# Mutations in an antibody Fv designed against a Kribbella KTSC domain-containing protein

Target, the KTSC domain-containing protein from Kribbella: MTTVAAVPQPAVCRVRVWFGEHVIADYTAEPALAMKYQAGMTRRFASLRVTIEPAVTAVRPSAGDS

Starting Fv: VH: QVQLQESGPGLVKPSETLSLTCTVSGGSISSSSYLWGWIRQPPGKGLEWIGSIFGSGSTNYNPSLKSRVTISVDTSKNQFSLKMNSMTAADTAVYYCARKYIGYTRSGGFYLYLYFDYWGQGTLVTVSS VL: QSALTQPPSVSGAPGQRVAISCTGSSAITDTFELAHWYQQLPRTAPKLLIYGNKNRPSGVPDRFSGSQSGTSASLVITGLQPEDEADYFCQSDGDADNLVVFGTGTKVTVL

In silico complex, binder last:
């Protein structure tokens, strides 16, 4: 089967707080909690970069990619 | 056990540049677990954070002082330094260097602890003509 | 909005309980607002007393305790002793643009 596999909905998201190139906080949680953490860290650390990205805990192979 | 020691002149003329050095012993300035900070205290008053630096050279500064402050690191000497331009009488204070621990827990609510666990003895800087 | 506000002074007799409040504009009750406390004995550098609201470093007596609720933190000294006479400062990570904010300081006097 040769389909373009849908990207799985993330079970979790990863939030990182950056001091320059160094990570000083690294938090992974379900999306609602992760987004709440990201918002709080962005307020707390206005001058630092705060990133959020999906972190897929399980990836199902697409059919036909075998 | 880590120890921090400030060094530099105790008297600075108005409009001149303050230059202080903090020597770190008993630990590496390059550790990824710590930031290195400068804090000052005018006589009889409270504490004011000036800025912090990683051993890699990445910095962050108090916005009210940022335009005239530079913090730098010399990893080969295990030292970090403060330069503060355009000194005035209002800058008369005891200047401390301190180590800031980056503590991080994964349990419960994820707490990021940023606190100063070791301080130098402080050095008084007087700005006077 | 003001920085971390502490009472200028508190006093108590030996053996008594004193409490120091630390109140700020950091309204992060949904995110982990953490207060740290420093003791500054006369003519000395500050020394870490409490971190993360309630944790005592090794060597700090259990008569010192801390708590946090809302945008306010509290340091409590029970069994007050003459050597507790010092200035006490709270510290947080600050508001939007400040990474480190200290409290205004509280002088504890032992009567």
């Amino acid at each position: 089967m040769t389909t373009v596999a849908a990207v799985p909905q993330p079970a979790v998201c990863r939030v990182r707080v950056w001091f320059g190139e160094h990570v000083i906080a690294d938090y992974t949680a379900e999306p609602a909690l992760a987004m709440k953490y990201q918002a709080g860290m962005t307020r707390r650390f206005a001058s630092l970069r705060v990133t959020i990205e999906p972190a897929v805990t399980a990836v199902r192979p697409s059919a036909g990619d075998s | 056990q880590v120890q921090l020691q400030e060094s530099g002149p105790g008297l600075v003329k108005p409009s001149e540049t303050l230059s202080l050095t903090c020597t770190v012993s008993g630990g590496s300035i390059s550790s990824s677990s710590y930031l290195w900070g400068w804090i000052r205290q005018p006589p009889g008053k409270g504490l004011e954070w000036i800025g912090s630096i990683f051993g890699s050279g990445s910095t962050n500064y108090n916005p009210s002082l940022k335009s005239r402050v530079t913090i730098s690191v010399d990893t080969s000497k295990n030292q970090f330094s403060l330069k503060m331009n355009s000194m005035t009488a209002a800058d008369t204070a005891v200047y401390y260097c301190a180590r800031k621990y980056i503590g991080y827990t994964r349990s419960g609510g994820f707490y990021l602890y940023l606190y100063f666990d070791y301080w130098g003895q402080g050095t008084l800087v007087t700005v006077s003509s | 909005q003001s920085a971390l506000t502490q009472p200028p002074s508190v006093s108590g007799a030996p053996g008594q309980r004193v409490a120091i409040s630390c109140t700020g504009s950091s309204a992060i009750t949904d995110t982990f607002e953490l207060a740290h406390w420093y003791q500054q004995l006369p003519r000395t550098a500050p020394k870490l007393l409490i971190y993360g609201n309630k944790n005592r470093p090794s060597g700090v007596p259990d008569r010192f305790s801390g708590s946090q609720s809302g945008t306010s933190a509290s340091l409590v000294i029970t069994g007050l002793q003459p050597e507790d006479e010092a200035d006490y400062f709270c510290q947080s990570d600050g508001d939007a643009d400040n990474l480190v904010v200290f409290g205004t300081g509280t002088k504890v006097t032992v009567l």

All structures and binding effects described here were computed, and confirming them would take experiments.

## H:F54Q

The first design replaced H:F54 in CDR-H2 with glutamine (H: and L: mark the heavy and light chains, target residues have no prefix, and each chain is numbered sequentially). The parent sequence, meaning the best design so far, could not be placed reliably on the target, so the phenylalanine had no known partners. After the mutation, the Fv showed a predicted loss in affinity. Its placement remained uncertain, leaving no structural explanation, and the parent was kept.

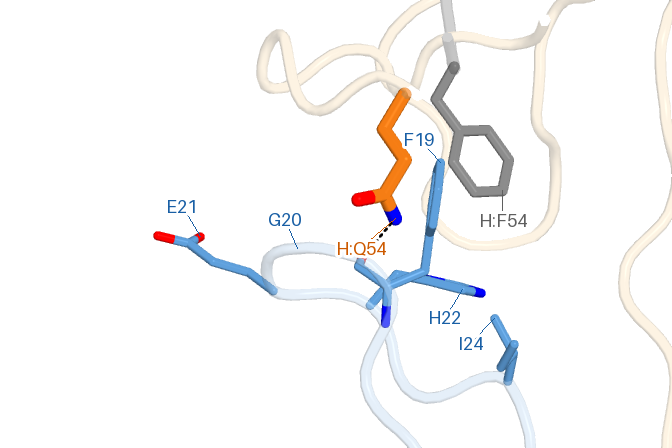
H:F54Q is shown with target F19, H22 and I24, with the old side chain in gray, the new one in orange and target residues in blue. Throughout, dashed lines are the polar contacts of just the one model drawn; some don't hold up in repeat predictions, and the text doesn't count them.

## H:L35V, H:F54L and H:I102V

Smaller aliphatic residues were introduced in each heavy-chain CDR, at positions whose contacts were still undefined. The predicted outcome for binding was a decline. Again no dependable pose emerged, the effect could not be assigned to any one mutation, and all were dropped.

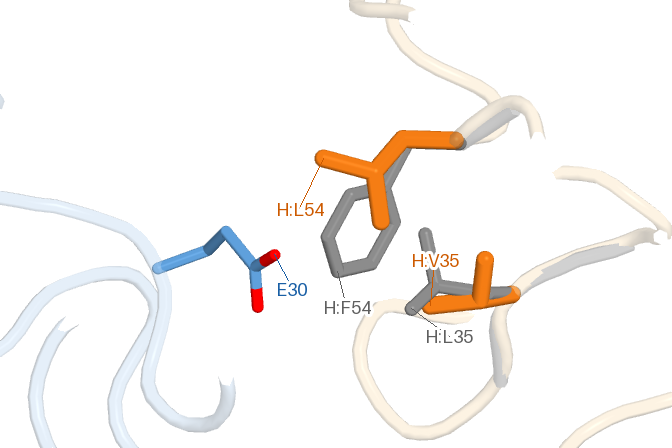
H:F54L and H:L35V are shown with target E30, with the old binder laid onto the new pose.

## H:N60K

H:N60 in CDR-H2, likewise without assignable contacts, became lysine. This was predicted to make the Fv bind better, and the design became the parent sequence. The complex now had a credible pose, in which H:K60 lay against F19 and L48 and hydrogen-bonded to the backbone of S47. Lysine probably suited the site because its long hydrocarbon stem could cover nonpolar residues while its amino group reached a backbone carbonyl.

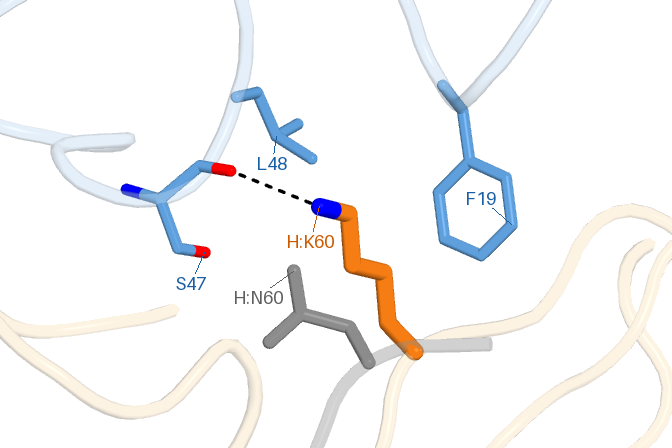
H:N60K is shown with target F19, S47 and L48.

## H:F54H, L:A96G and L:D97E

In the new parent, H:F54 rested against F19, H22 and I24. In CDR-L3, L:A96 grazed A46 and S47, and L:D97 made no lasting contact. Together the mutations shifted predicted binding favorably and were carried forward.

H:H54 gave up I24 but retained F19 and H22, adding a hydrogen bond to the latter. L:G96 stayed peripheral, while the longer L:E97 reached S47. A ring able to both pack and hydrogen-bond plausibly suited the partly polar surface around H22, although its contribution was not isolated.

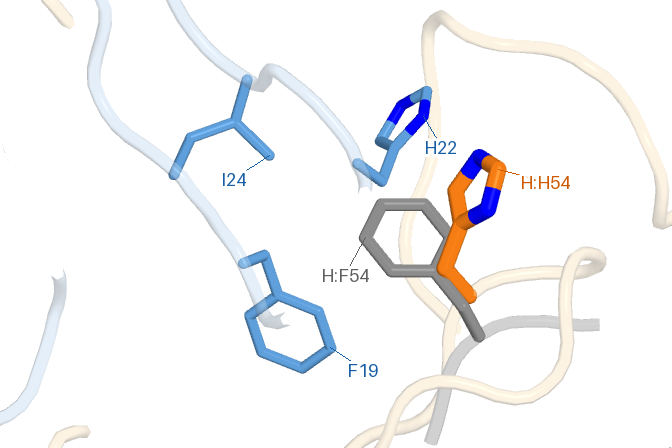
H:F54H is shown with target F19, H22 and I24.

## L:L34A and L:L99F

L:L34 in CDR-L1, which brushed R44, was shortened to alanine, and L:L99 in CDR-L3, which contacted L48, was enlarged to phenylalanine. The design showed approximate parity with the parent in predicted affinity and was not adopted. L:F99 spread across F19, F45 and L48, and H:S58 gained a hydrogen bond to the E21 backbone, but L:A34 lost touch with the target. These changes may have offset one another, or each may have mattered little.

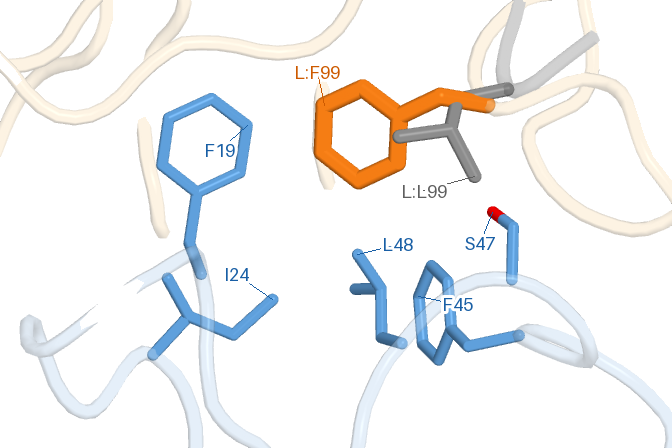
L:L99F is shown with target F19, I24, F45, S47 and L48.

## H:S58D and L:L34Y

H:S58 in CDR-H2 lay against F19, and L:L34 was at the fringe of R44. With aspartate and tyrosine in their places, the computed outcome was an improvement, and this became the parent sequence.

H:D58 contacted F19 and G20 and hydrogen-bonded to the E21 backbone, while L:Y34 settled against R44. Carboxylates readily accept hydrogen bonds from loop amides, and aromatic rings pair well with arginine. Either effect could have outweighed the accompanying loss of contact between H:L112 and M41.

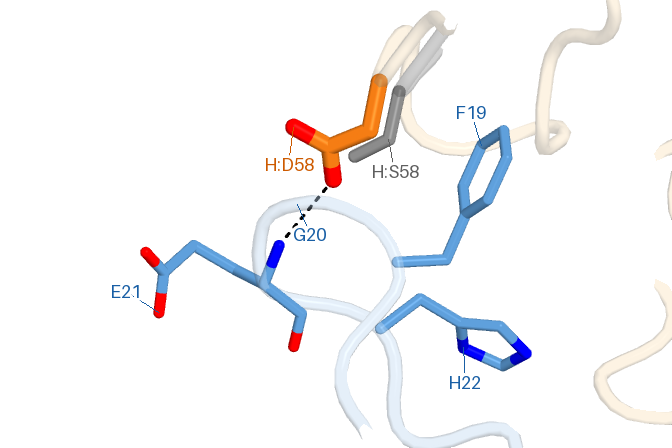
H:S58D is shown with target F19, G20, E21 and H22.

## H:Y104R, H:Y111D and L:T31I

H:Y104 in CDR-H3 covered the target strand at I24, A25 and D26, whereas H:Y111 and the CDR-L1 residue L:T31 had no stable partners. The mutations were predicted to make the Fv bind worse and were discarded.

H:R104 hydrogen-bonded to the I24 backbone but lost the tyrosine's packing. H:D111 formed a salt bridge with R44, L:I31 contacted the same residue, and L:D30 paired with R43. However, backbone hydrogen bonds from H:R106 to T28 and from H:G108 to Y27 disappeared, as did packing between L:D93 and R44. The new charge pairs apparently did not compensate for the losses.

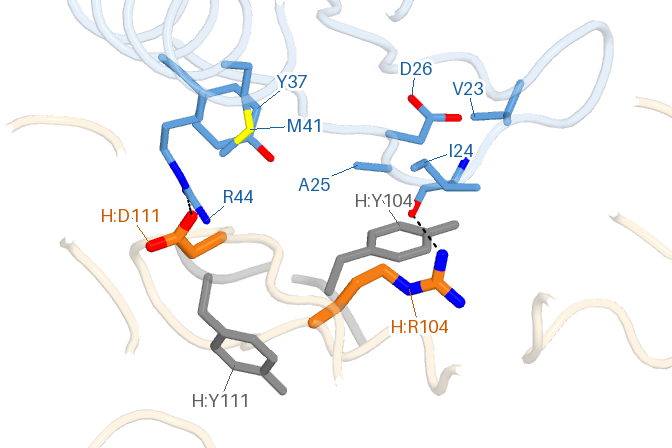
H:Y104R and H:Y111D are shown with target V23 to D26, Y37, M41 and R44.

## H:I53D and H:Y104K

H:I53 in CDR-H2, only marginally in contact with F19, became aspartate, and the strand-covering H:Y104 became lysine. The pair shifted modelled binding unfavorably, so the parent stood. H:D53 remained marginal, H:K104 only skimmed V23, I24 and A25, and the contact of H:S52 with F19 and the bond from H:R106 to T28 were lost. A flexible chain was probably a poor substitute for a flat ring, though a charge at H:53 may also have disturbed CDR-H2.

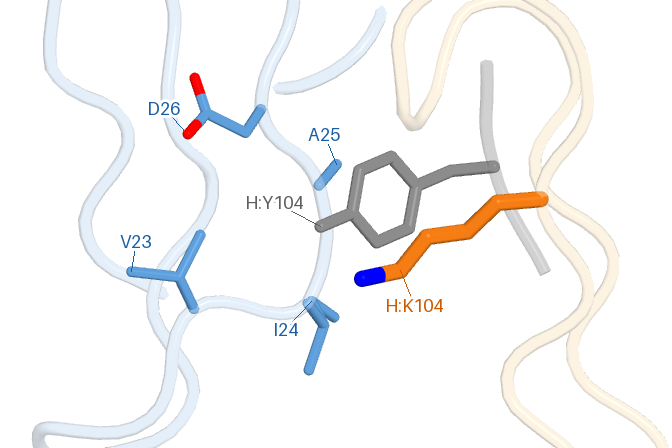
H:Y104K is shown with target V23, I24, A25 and D26.

## H:Y104R, H:Y113L and L:T31I

Arginine again replaced H:Y104 over I24, A25 and D26, this time alongside mutations at H:Y113 and L:T31, neither of which engaged the target steadily. Predicted affinity was roughly level with that of the parent, which was retained.

H:R104 bonded to the I24 backbone and also lay against that residue. H:L113 grazed R44, L:I31 found no partner, and the backbone bonds to Y27 and T28 were lost. Added packing at I24, together with H:L112 reaching I24 and M41, may have made up for the tyrosine here.

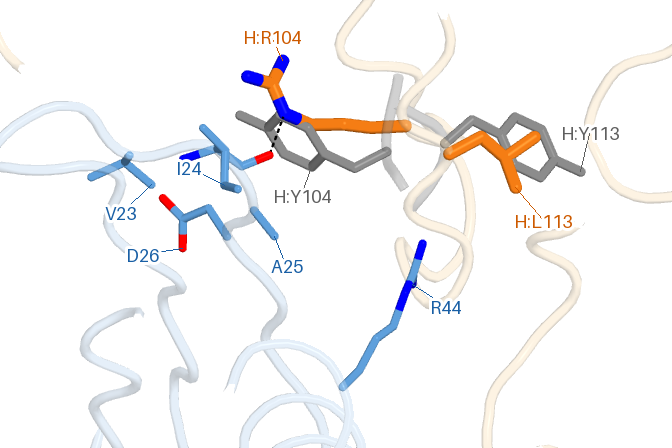
H:Y104R and H:Y113L are shown with target V23 to D26 and R44.

## H:T105Y, H:L112F and H:L114Y

This design enlarged residues in CDR-H3. H:T105 had lightly touched D26 and Y27, H:L112 had contacted A25 and F45 while bonding through its backbone to R44, and H:L114 had rested on F45. The predicted result was a steep decline, and the design was rejected.

H:F112 added contacts with I24 and M41, H:Y114 stayed on F45, and H:Y105 merely brushed D26. Meanwhile, hydrogen bonds to H22, Y27 and T28 from the backbones of H:S32, H:G108 and H:R106, respectively, were lost. The extra bulk may have displaced the loops, although no single ring could be blamed.

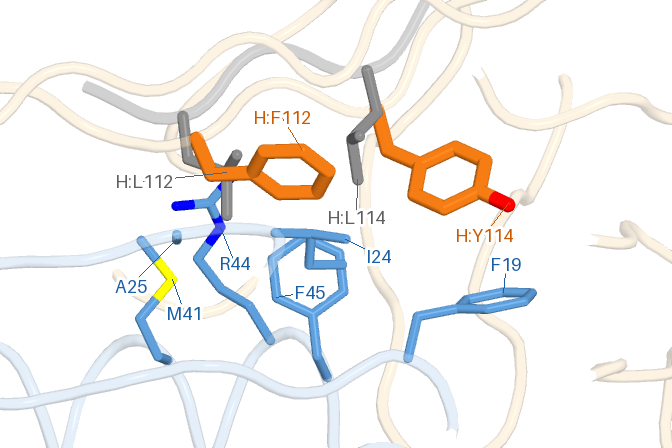
H:L112F and H:L114Y are shown with target F19, I24, A25, M41, R44 and F45.

## H:G109S, H:F110G and H:Y111D

In CDR-H3, H:G109 grazed Y27, H:F110 lay against Y27, Y37 and M41, and H:Y111 had no persistent contact. Mutating this stretch was predicted to make the Fv bind better, and the design became the parent sequence.

The backbone of H:G110 hydrogen-bonded to Y37, H:S109 lightly touched Y27 and Y37, and H:D111 remained unpaired. H:L112 moved from A25 onto I24 and M41, and H:Y104 exchanged its I24 contact for a hydrogen bond to the D26 backbone. Removing bulky rings may have let the loop settle more comfortably. The bond from H:R106 to T28 was lost here too, suggesting that it was dispensable.

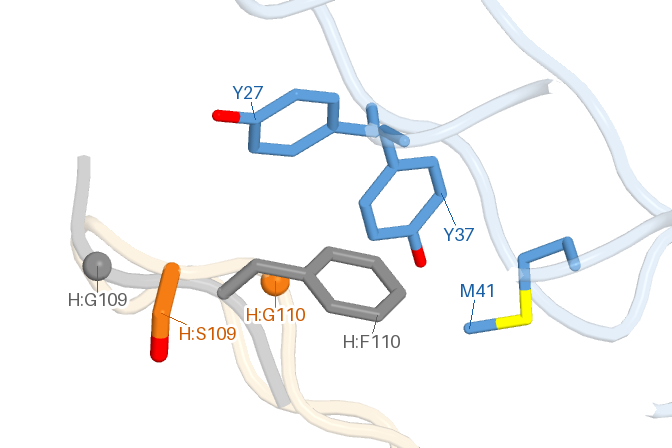
H:F110G and H:G109S are shown with target Y27, Y37 and M41.

## H:I102P and H:L112Y

H:I102 in CDR-H3 contacted I24, and H:L112 sat among I24, M41 and F45 with its backbone bonded to R44. Proline and tyrosine at these positions shifted predicted binding very unfavorably and were not kept.

H:P102 scarcely reached I24. H:Y112 retained the R44 bond but lay on I24 and A25, away from M41 and F45. H:Y104 lost its A25 packing and D26 bond, and the salt bridge between L:E33 and R44 broke. An oversized ring, a backbone constrained by proline, or both could have unseated the loop.

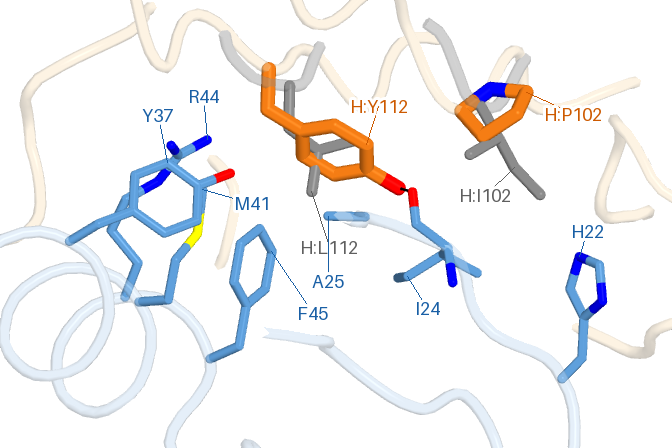
H:L112Y and H:I102P are shown with target H22, I24, A25, Y37, M41, R44 and F45.

## H:Y104R and L:E33D

H:Y104 now lay on A25 and D26 and bonded to the D26 backbone, while L:E33 in CDR-L1 formed a salt bridge with R44. After both mutations, the Fv showed a computed loss in affinity, and the parent was kept. H:R104 only skimmed the strand, despite the nearby acidic D26, and L:D33 had no steady partner. Aspartate, a methylene shorter than glutamate, probably could not span the distance to R44.

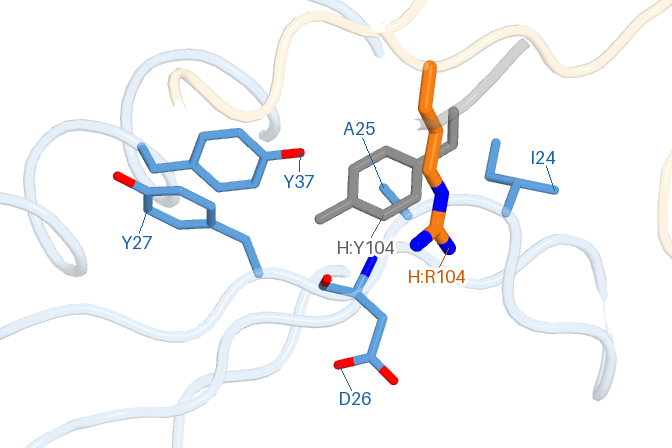
H:Y104R is shown with target I24 to Y27 and Y37.

## H:R106S

H:R106 in CDR-H3, which no longer held any stable contact, became serine. The predicted outcome was essentially no change, and the parent was left as it was. H:S106 only brushed D26, consistent with a side chain contributing little at this position.

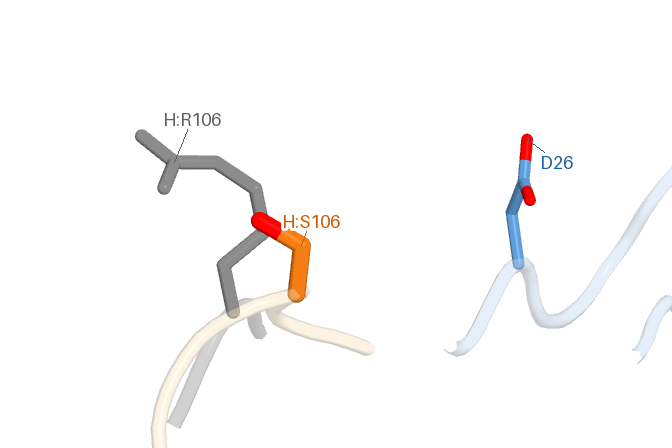
H:R106S is shown with target D26.

## H:Y104R, L:T31I and L:E33D

This design mutated H:Y104, which held A25 and D26, together with L:T31 and L:E33, which by now engaged R44 through packing and a salt bridge, respectively. The combination was predicted to make the Fv bind worse and was discarded. H:R104 grazed V23 to A25, L:D33 hardly reached R44, and both L:I31 and L:Y34 lost hold of it. Isoleucine thus did not rescue the other mutations, and the strand and R44 both appeared more loosely held.

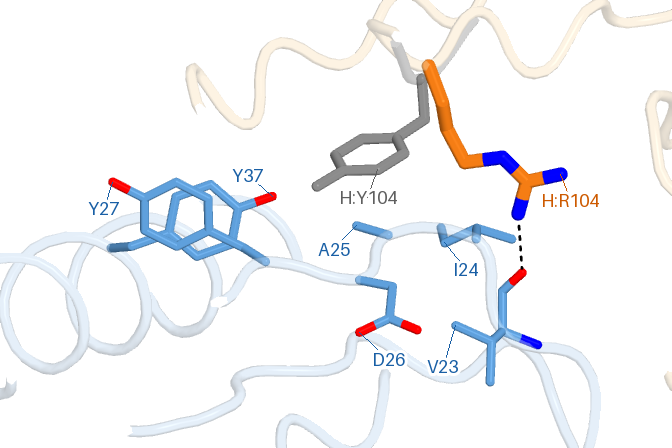
H:Y104R is shown with target V23 to Y27 and Y37.

## The final design and what the target favors

The best design combined H:F54H, H:S58D, H:N60K, H:G109S, H:F110G, H:Y111D, L:L34Y, L:A96G and L:D97E. It had a confidently modelled interface and was predicted to bind far better than the starting Fv.

Final Fv: VH: QVQLQESGPGLVKPSETLSLTCTVSGGSISSSSYLWGWIRQPPGKGLEWIGSIHGSGDTKYNPSLKSRVTISVDTSKNQFSLKMNSMTAADTAVYYCARKYIGYTRSGSGDLYLYFDYWGQGTLVTVSS VL: QSALTQPPSVSGAPGQRVAISCTGSSAITDTFEYAHWYQQLPRTAPKLLIYGNKNRPSGVPDRFSGSQSGTSASLVITGLQPEDEADYFCQSDGDGENLVVFGTGTKVTVL

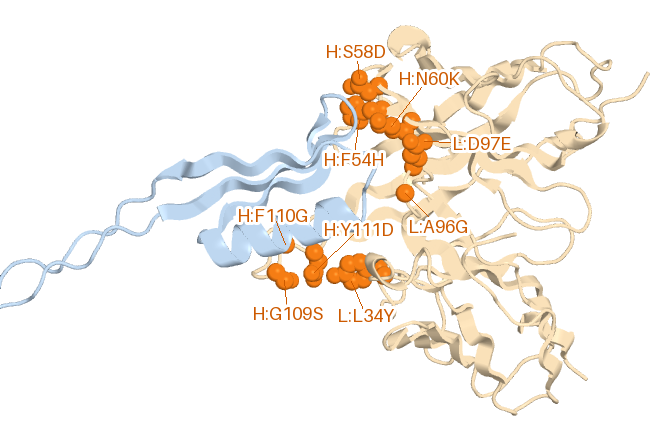
The final complex is shown with the target in pale blue, the binder in pale orange and side chains that differ from the start as orange spheres.

Around F19, the predictions favored side chains combining packing with hydrogen bonding: histidine at H:54 for H22, aspartate at H:58 for the E21 backbone, and lysine at H:60 for L48 and the S47 backbone. Only the lysine's benefit was isolated. H:L35 and H:S52 also covered F19, while L:E97 and L:L99 met S47 and L48.

The nonpolar surface of I24, M41 and F45 was best matched by aliphatic residues, namely H:I102, H:L112 and H:L114, with tyrosine at H:104 on the adjoining strand and glycine at H:110 beside Y37. R44 was held by the acidic L:E33 and L:D93, the packing of L:T31 and L:Y34, and the backbone of H:L112.

The predictions argued most strongly against designs with an aromatic residue at H:112, although these also carried proline at H:102 or tyrosines at H:105 and H:114. Designs with a basic residue at H:104 at best matched their parent, and both that shortened L:E33 fared worse. Overall, the models favored a close-fitting CDR-H3 with well-placed polar contacts over added bulk.